Engineer: The target is an RHS repeat domain-containing protein from Salmonella enterica.

Target sequence: MASWRPLGEHRYAWDKSGRLTGHEMWSKTRSEQETRYRYDNRDQITSVLRLNADGPAQEERYRYTVNEQIAESRINGILSQHDYRNECVTQAGDSRYEYDTCGRVIKRTEQKRGFRPQEWRYRWDDFDRLREVKTPDGEVWQYRYDAFGRRTAKRNII

Starting minibinder: MELKFSIEQYKIKNDKDLAEFLAEIFKELEKKAKENGIDLDSKQFKRSLELVKDSVTDTYYERQR

Predicted starting complex, target first:
């Protein structure tokens, strides 16, 4: 630096409980980016607004279930609903999820407007390790594990 | 009541400089939190540190494009 002068600064705002409410990144003369955070009465983030000096603003909004899981998100105007069963997500945006009796995902279905449904299927062993994935394009991937549960092989067997 | 402070940024040339800047930010954030009776082990404070880390890190790498 020349060599003792700052290039800019970061400005922070907080509430009394320690939640970050604002973060500004300044050059010498202007705010290059400002981020604002809002929270509900359970301390969950409900809004993130990012203002940029040289670009479009970005916005995230969230609503939560009583179990503190995201019920709905809106990202730059795009809405996504999240449905749950036994605290396992069953729907997130264009994807639906099915689970076995142990709460492990066994099927993901993606349905985008104008496209055929896409389906992934998952198989698990008795130690909760993923053993097989069937992809929508017909590929079959199988996984092997050592005695410590570390993945030792992944292969496409179609 | 809103707590405010600022930290001056000098040139960040590489990942080491970024890590040093983040360490300075965290040191000051923890100092201000202690001064205001904020529990440093609380979920909301730890999340606030992560938000700052992610924002600063993402902005640094975006500027390197």
């Amino acid at each position: 630096m020349a060599s003792w002068r700052p290039l800019g600064e970061h400005r922070y705002a907080w509430d009394k409980s320690g939640r970050l409410t604002g973060h500004e990144m300044w050059s010498k003369t202007r705010s290059e980016q400002e981020t604002r955070y809002r929270y509900d009465n359970r301390d969950q983030i409900t809004s993130v607004l990012r203002l940029n000096a040289d670009g479009p603003a970005q916005e995230e909004r969230y609503r939560y279930t009583v179990n503190e899981q995201i019920a709905e998100s809106r990202i730059n105007g795009i809405l996504s609903q999240h449905d749950y069963r036994n605290e396992c997500v069953t729907q997130a945006g264009d994807s639906r999820y099915e689970y076995d009796t142990c709460g492990r995902v066994i099927k993901r279905t993606e349905q985008k407007r104008g496209f055929r449904p896409q389906e992934w299927r998952y198989r698990w062993d008795d130690f909760d390790r993923l053993r097989e994935v069937k992809t929508p394009d017909g590929e079959v991937w199988q996984y092997r594990y050592d005695a410590f549960g570390r993945r030792t092989a992944k292969r496409n067997i179609i | 009541m809103e707590l405010k402070f600022s930290i001056e940024q000098y040139k960040i040339k590489n990942d080491k400089d970024l890590a040093e800047f983040l360490a300075e930010i965290f040191k000051e954030l923890e100092k201000k939190a202690k001064e205001n009776g904020i529990d440093l082990d609380s979920k909301q404070f730890k999340r606030s540190l992560e938000l700052v880390k992610d924002s600063v890190t993402d902005t640094y790498y975006e500027r390197q494009r």

Analyst: All structures and outcomes here are computed predictions, with no binding measurements behind them.

Engineer: How does I7->L/L51->I in the binder affect complex formation?

Analyst: It is predicted to be disfavoured. In the starting design, our first template, I7 makes a backbone hydrogen bond with target H10, and L51 rests against target L20, Y37 and I45. The candidate has no reliable placement, so its contacts cannot explain the loss.

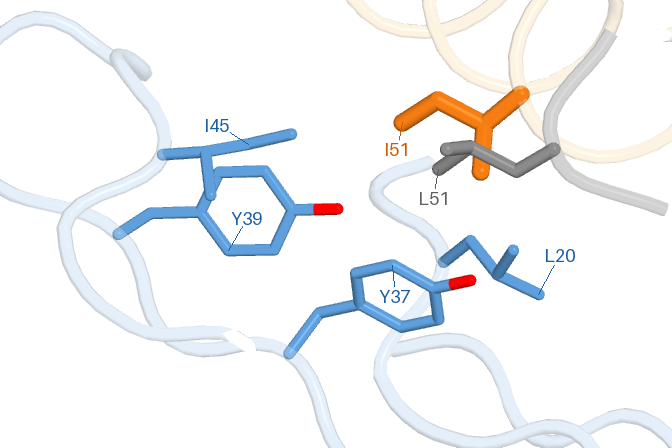
L51->I near target L20, Y37, Y39 and I45, with the old side chain gray, the new one orange and target residues blue. Here and below, any dashes link polar atoms that lie close in one sampled model; a bond that most other predictions lack is treated as absent in the text.

Engineer: Would binding be better or worse after I25->Y/S55->D?

Analyst: Worse, the prediction says. Template I25 touches target Y12, and S55 hydrogen-bonds to target H23. Added bulk or charge might fit poorly, but this complex is too uncertain to tell.

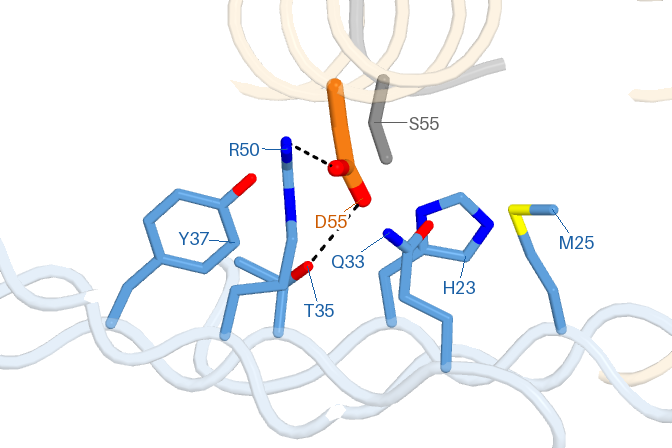
S55->D near target H23, M25 and Y37.

Engineer: Would you keep S48->Q/S55->Q or drop it?

Analyst: Drop it; predicted binding suffers. Binder S48 hydrogen-bonds to the backbone of target G18 and L20, and S55 to target H23. Glutamine may be too long for these sites, though again no dependable pose emerges.

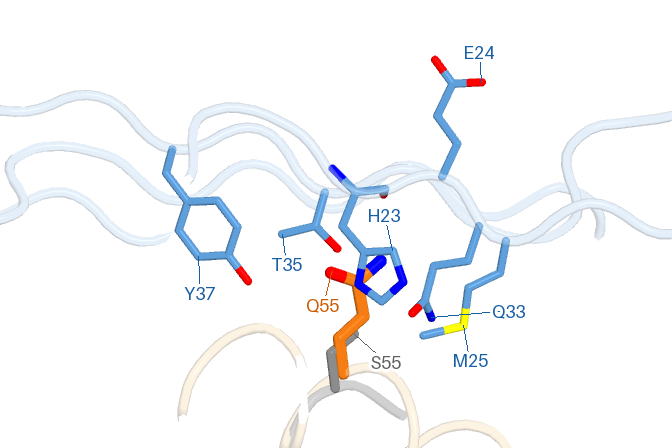
S55->Q laid onto the earlier pose, near target H23, M25 and Y37.

Engineer: What does S6->N/L51->M do to complex formation?

Analyst: It is predicted to be strongly favoured, and this becomes the template. Binder position 6 trades target R11 for G8, while flexible M51 keeps leucine's neighbours, target L20, Y37 and I45.

The pose shifts, sliding the binder's first strand by two residues. Its M1 now pairs backbones with target W14, and its L3 moves from W14 to Y12. This new register may explain the gain, but neither mutation can be credited alone.

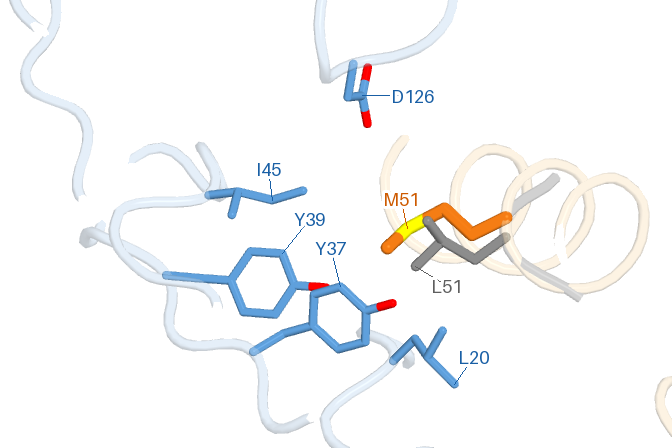
L51->M near target L20, Y37 and I45, with the old binder laid onto the new pose.

Engineer: Better or worse with K4->R/E62->M?

Analyst: Neither; predicted binding is similar, so the template stays. Binder K4 lies against target E9 and R11. Arginine forms a salt bridge with E9 but sits near positively charged R11, which may cancel the benefit. Binder position 62 goes from no steady contact to grazing target W4.

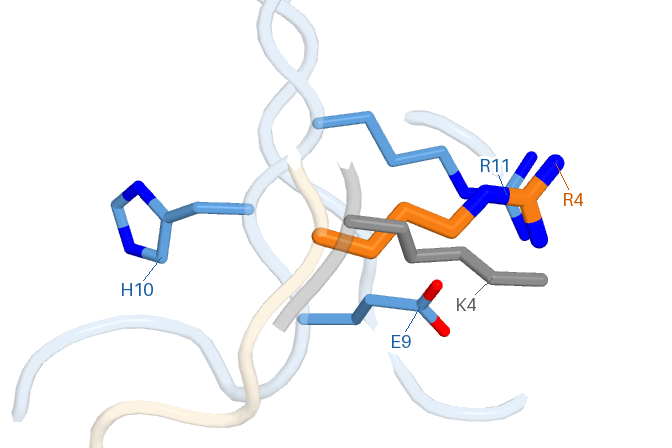
K4->R beside target E9, H10 and R11.

Engineer: Keep or drop E8->W/V52->F?

Analyst: Either way; predicted binding hardly shifts, and the template stands. Binder W8 touches target L7, as glutamate does. Binder F52 keeps valine's contacts with target Y12 and W14 but loses L20. The larger rings bring no evident advantage.

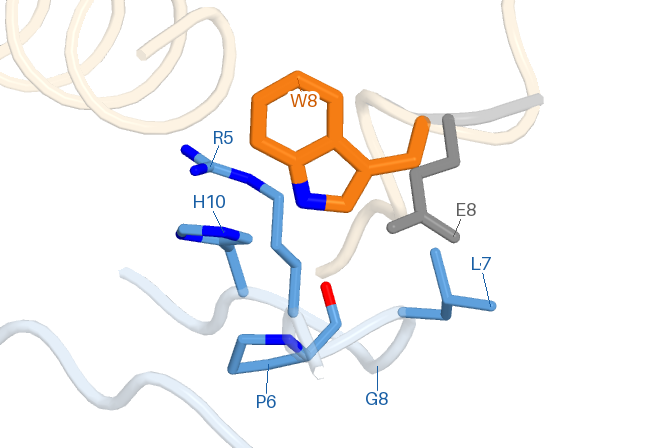
E8->W near target P6, L7 and G8.

Engineer: What is the outlook for the complex with E8->D/S55->T?

Analyst: Its formation is predicted to be favoured, making this the template. Where binder E8 leans on target L7, the shorter aspartate hydrogen-bonds to the backbone of target G8. Binder T55 retains serine's hydrogen bond to target Y12 and also touches H23, plausibly helped by its extra methyl group. Either mutation could contribute.

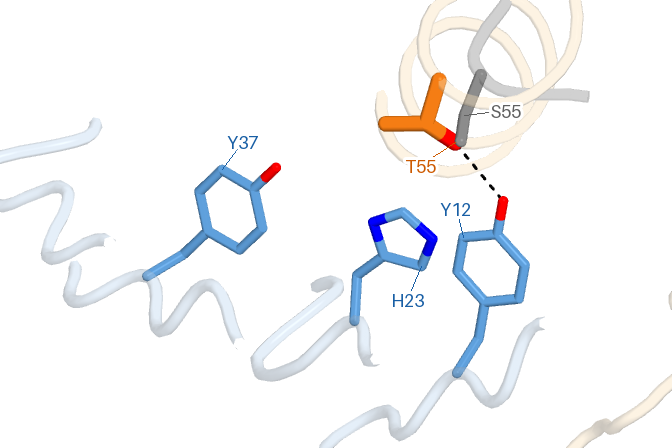
S55->T among target Y12, H23 and Y37.

Engineer: Would M51->F/K53->L bind better or worse?

Analyst: Worse, as modelled, so it is set aside. Binder F51 keeps target L20 and Y37 but exchanges I45 for Y12 and H23. The pose moves, and binder R47 loses target Y39 and its hydrogen bond to the D43 backbone. Binder position 53 has no steady contact before or after, so I suspect the rigid ring.

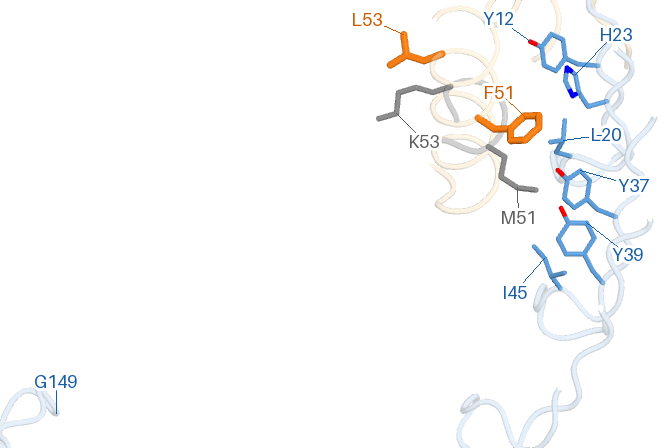
M51->F/K53->L, with target Y12, L20, H23, Y37 and I45.

Engineer: Would you keep I7->M/L29->I?

Analyst: Keep it as the template; predicted binding improves. Binder M7 preserves isoleucine's backbone bond with target G8 and contact with H10, and also reaches target L7. Binder position 29 touches target W14 either way. Elsewhere, binder R63 gains a hydrogen bond to the target P6 backbone. The loop may be better seated, though the two mutations' shares are unknown.

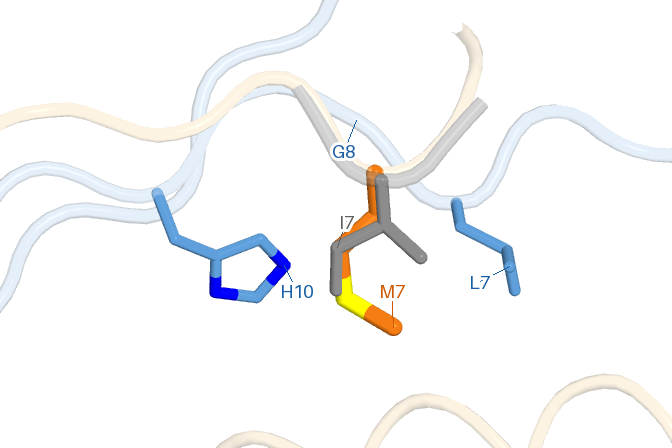
I7->M beside target L7, G8 and H10.

Engineer: How does the complex fare with M7->L/R47->Q?

Analyst: Its formation is predicted to be unaffected, and the template stays. Leucine reproduces the contacts of binder M7. Binder Q47 gives up arginine's hydrogen bond to the target D43 backbone and only brushes Y39, suggesting that bond is dispensable here.

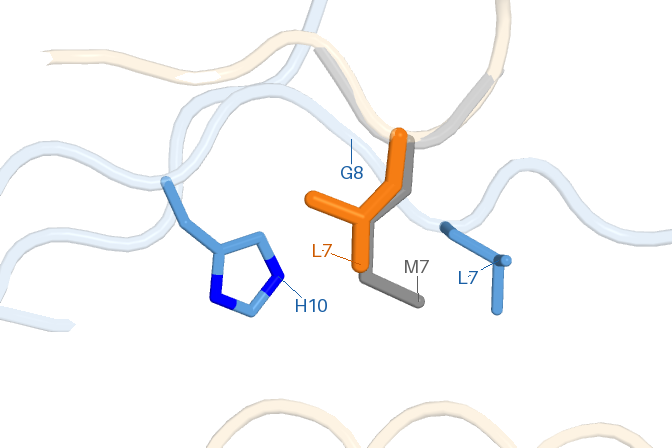
M7->L beside target L7, G8 and H10.

Engineer: Is E2->L/M7->L better or worse?

Analyst: Neither; binding is expected to be similar, leaving the template unchanged. Binder position 2 touches target A13 whether charged or hydrophobic. Leucine at binder position 7 again keeps target L7, G8 and H10, so it appears a fair substitute in this pose.

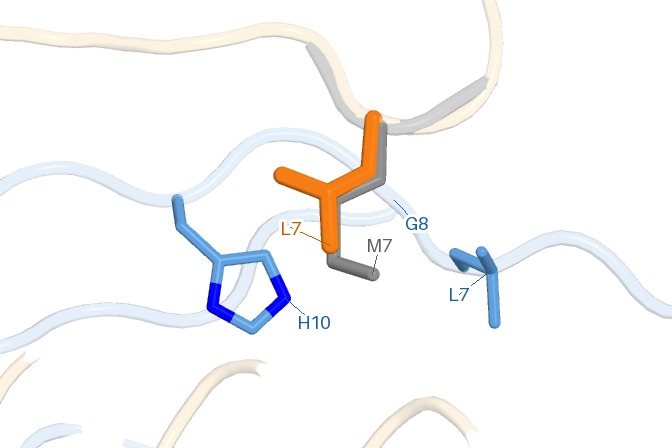
M7->L with target L7, G8 and H10.

Engineer: Keep or drop E2->L/T55->I?

Analyst: Either way; computed binding holds level, as does the template. Binder L2 still touches target A13. Binder I55 loses threonine's hydrogen bond to target Y12 but lies against Y12 and H23, so nonpolar contact may compensate.

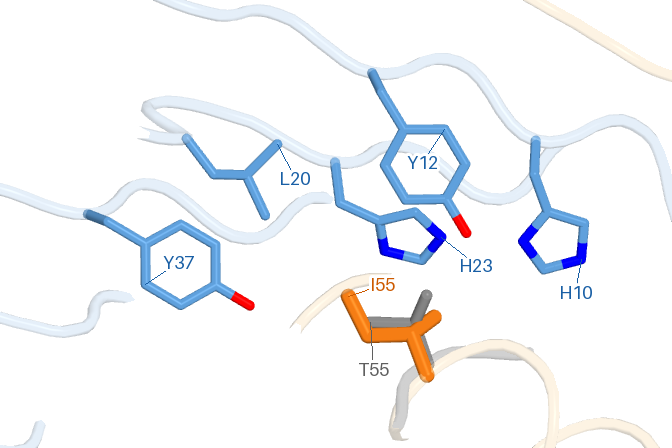
T55->I near target Y12, L20 and H23.

Engineer: What would M1->G/F5->L mean for complex formation?

Analyst: It is predicted to be strongly disfavoured, so we drop it. Binder G1 retains the backbone bond with target W14 but loses methionine's packing against it. Binder L5, like phenylalanine, pairs with target H10 and touches Y12. Backbone pairing alone seems insufficient. Glycine's flexibility, its missing side chain or the lost aromatic ring could each matter.

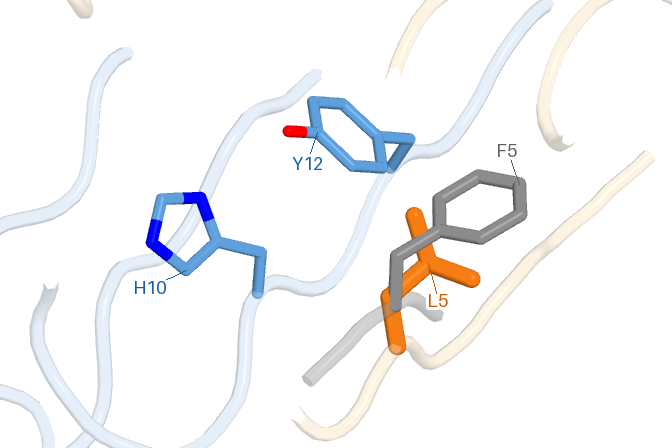
F5->L beside target H10 and Y12.

Engineer: Better or worse after F45->L/M51->F?

Analyst: Worse, by prediction, and the template stays. Binder position 45 exchanges packing against target W14 and G18 for a backbone bond with G18. Binder F51 keeps methionine's three partners this time. Both candidates carrying it fall behind, but uncovering target W14 could also be responsible here.

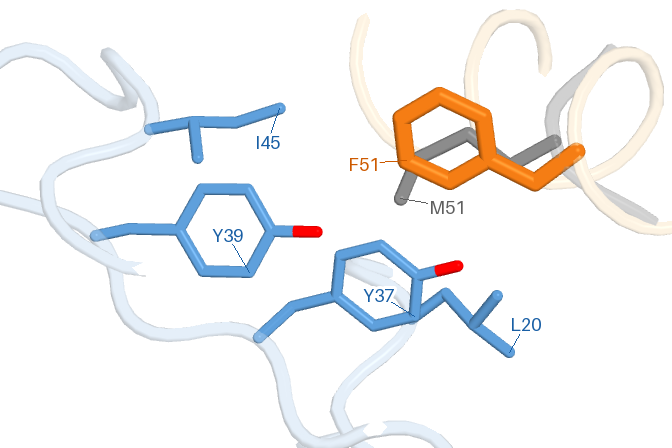
M51->F among target L20, Y37, Y39 and I45.

Engineer: Would you keep or drop E2->L/V56->P?

Analyst: Drop it; modelled binding weakens. Binder L2 keeps target A13 and is tolerated in earlier candidates, which points to proline. Binder V56 skims target Y12, while P56 skims H10 and H23. Proline lacks a backbone NH and may distort the second helix, consistent with binder T59 losing target H10 and binder R63 losing its bond to target P6.

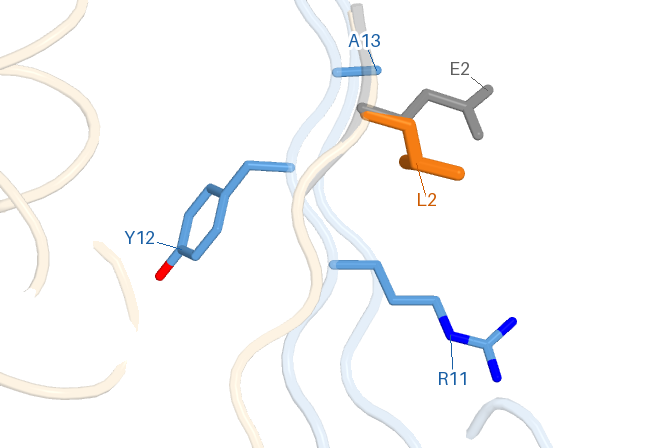
E2->L near target R11, Y12 and A13, with the old binder laid onto the new pose.

Engineer: How does M1->I/F45->I affect complex formation?

Analyst: It is predicted to be disfavoured, so the template stands. Binder I1 keeps methionine's backbone bond and packing with target W14. Binder I45, unlike phenylalanine, scarcely reaches target W14 and G18, and binder S48 and V52 lose W14 too. Poorer coverage of that tryptophan is the likely cause, though neither mutation is isolated.

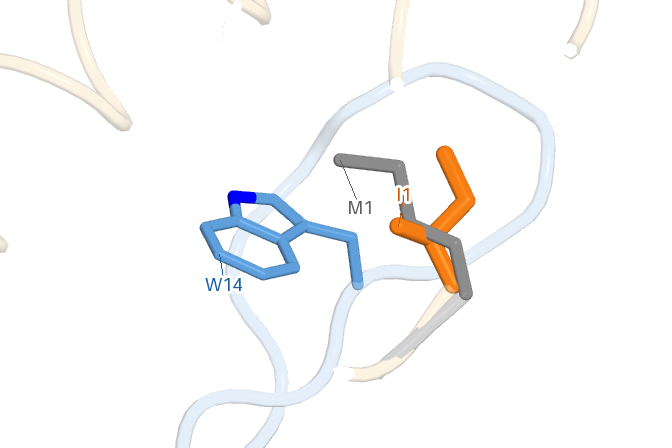
M1->I beside target W14.

Engineer: Which design comes out best, and what does this target want?

Analyst: The best carries S6->N/I7->M/E8->D/L29->I/L51->M/S55->T, with a confidently modelled interface and far better predicted binding than the start.

Final sequence: MELKFNMDQYKIKNDKDLAEFLAEIFKEIEKKAKENGIDLDSKQFKRSLEMVKDTVTDTYYERQR

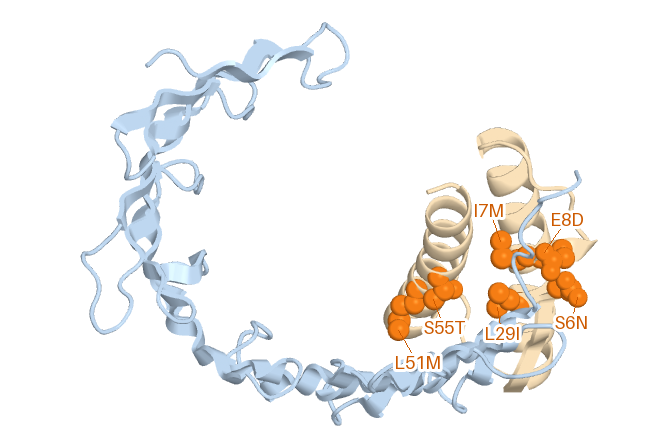
The whole final complex, with the target pale blue, the binder pale orange and side chains that differ from the start as orange spheres.

Analyst: The predictions favor a binder strand whose M1, L3 and F5 pair with target W14, Y12 and H10. They favor hydrophobic cover for target W14 from binder M1, L3, I29, F45 and V52, with F5 against target Y12.

In the binder's loop, they favor methionine or leucine at 7 and aspartate at 8, bonding to the target backbone. Along its second helix, they favor a small serine at 48, methionine at 51 against target L20, Y37 and I45, and threonine or isoleucine at 55.

Binder positions 2, 4, 47 and 62 look tolerant. The changes to avoid, all seen only in paired mutations, are glycine at 1 with leucine at 5, smaller side chains at 45, phenylalanine at 51 and proline at 56.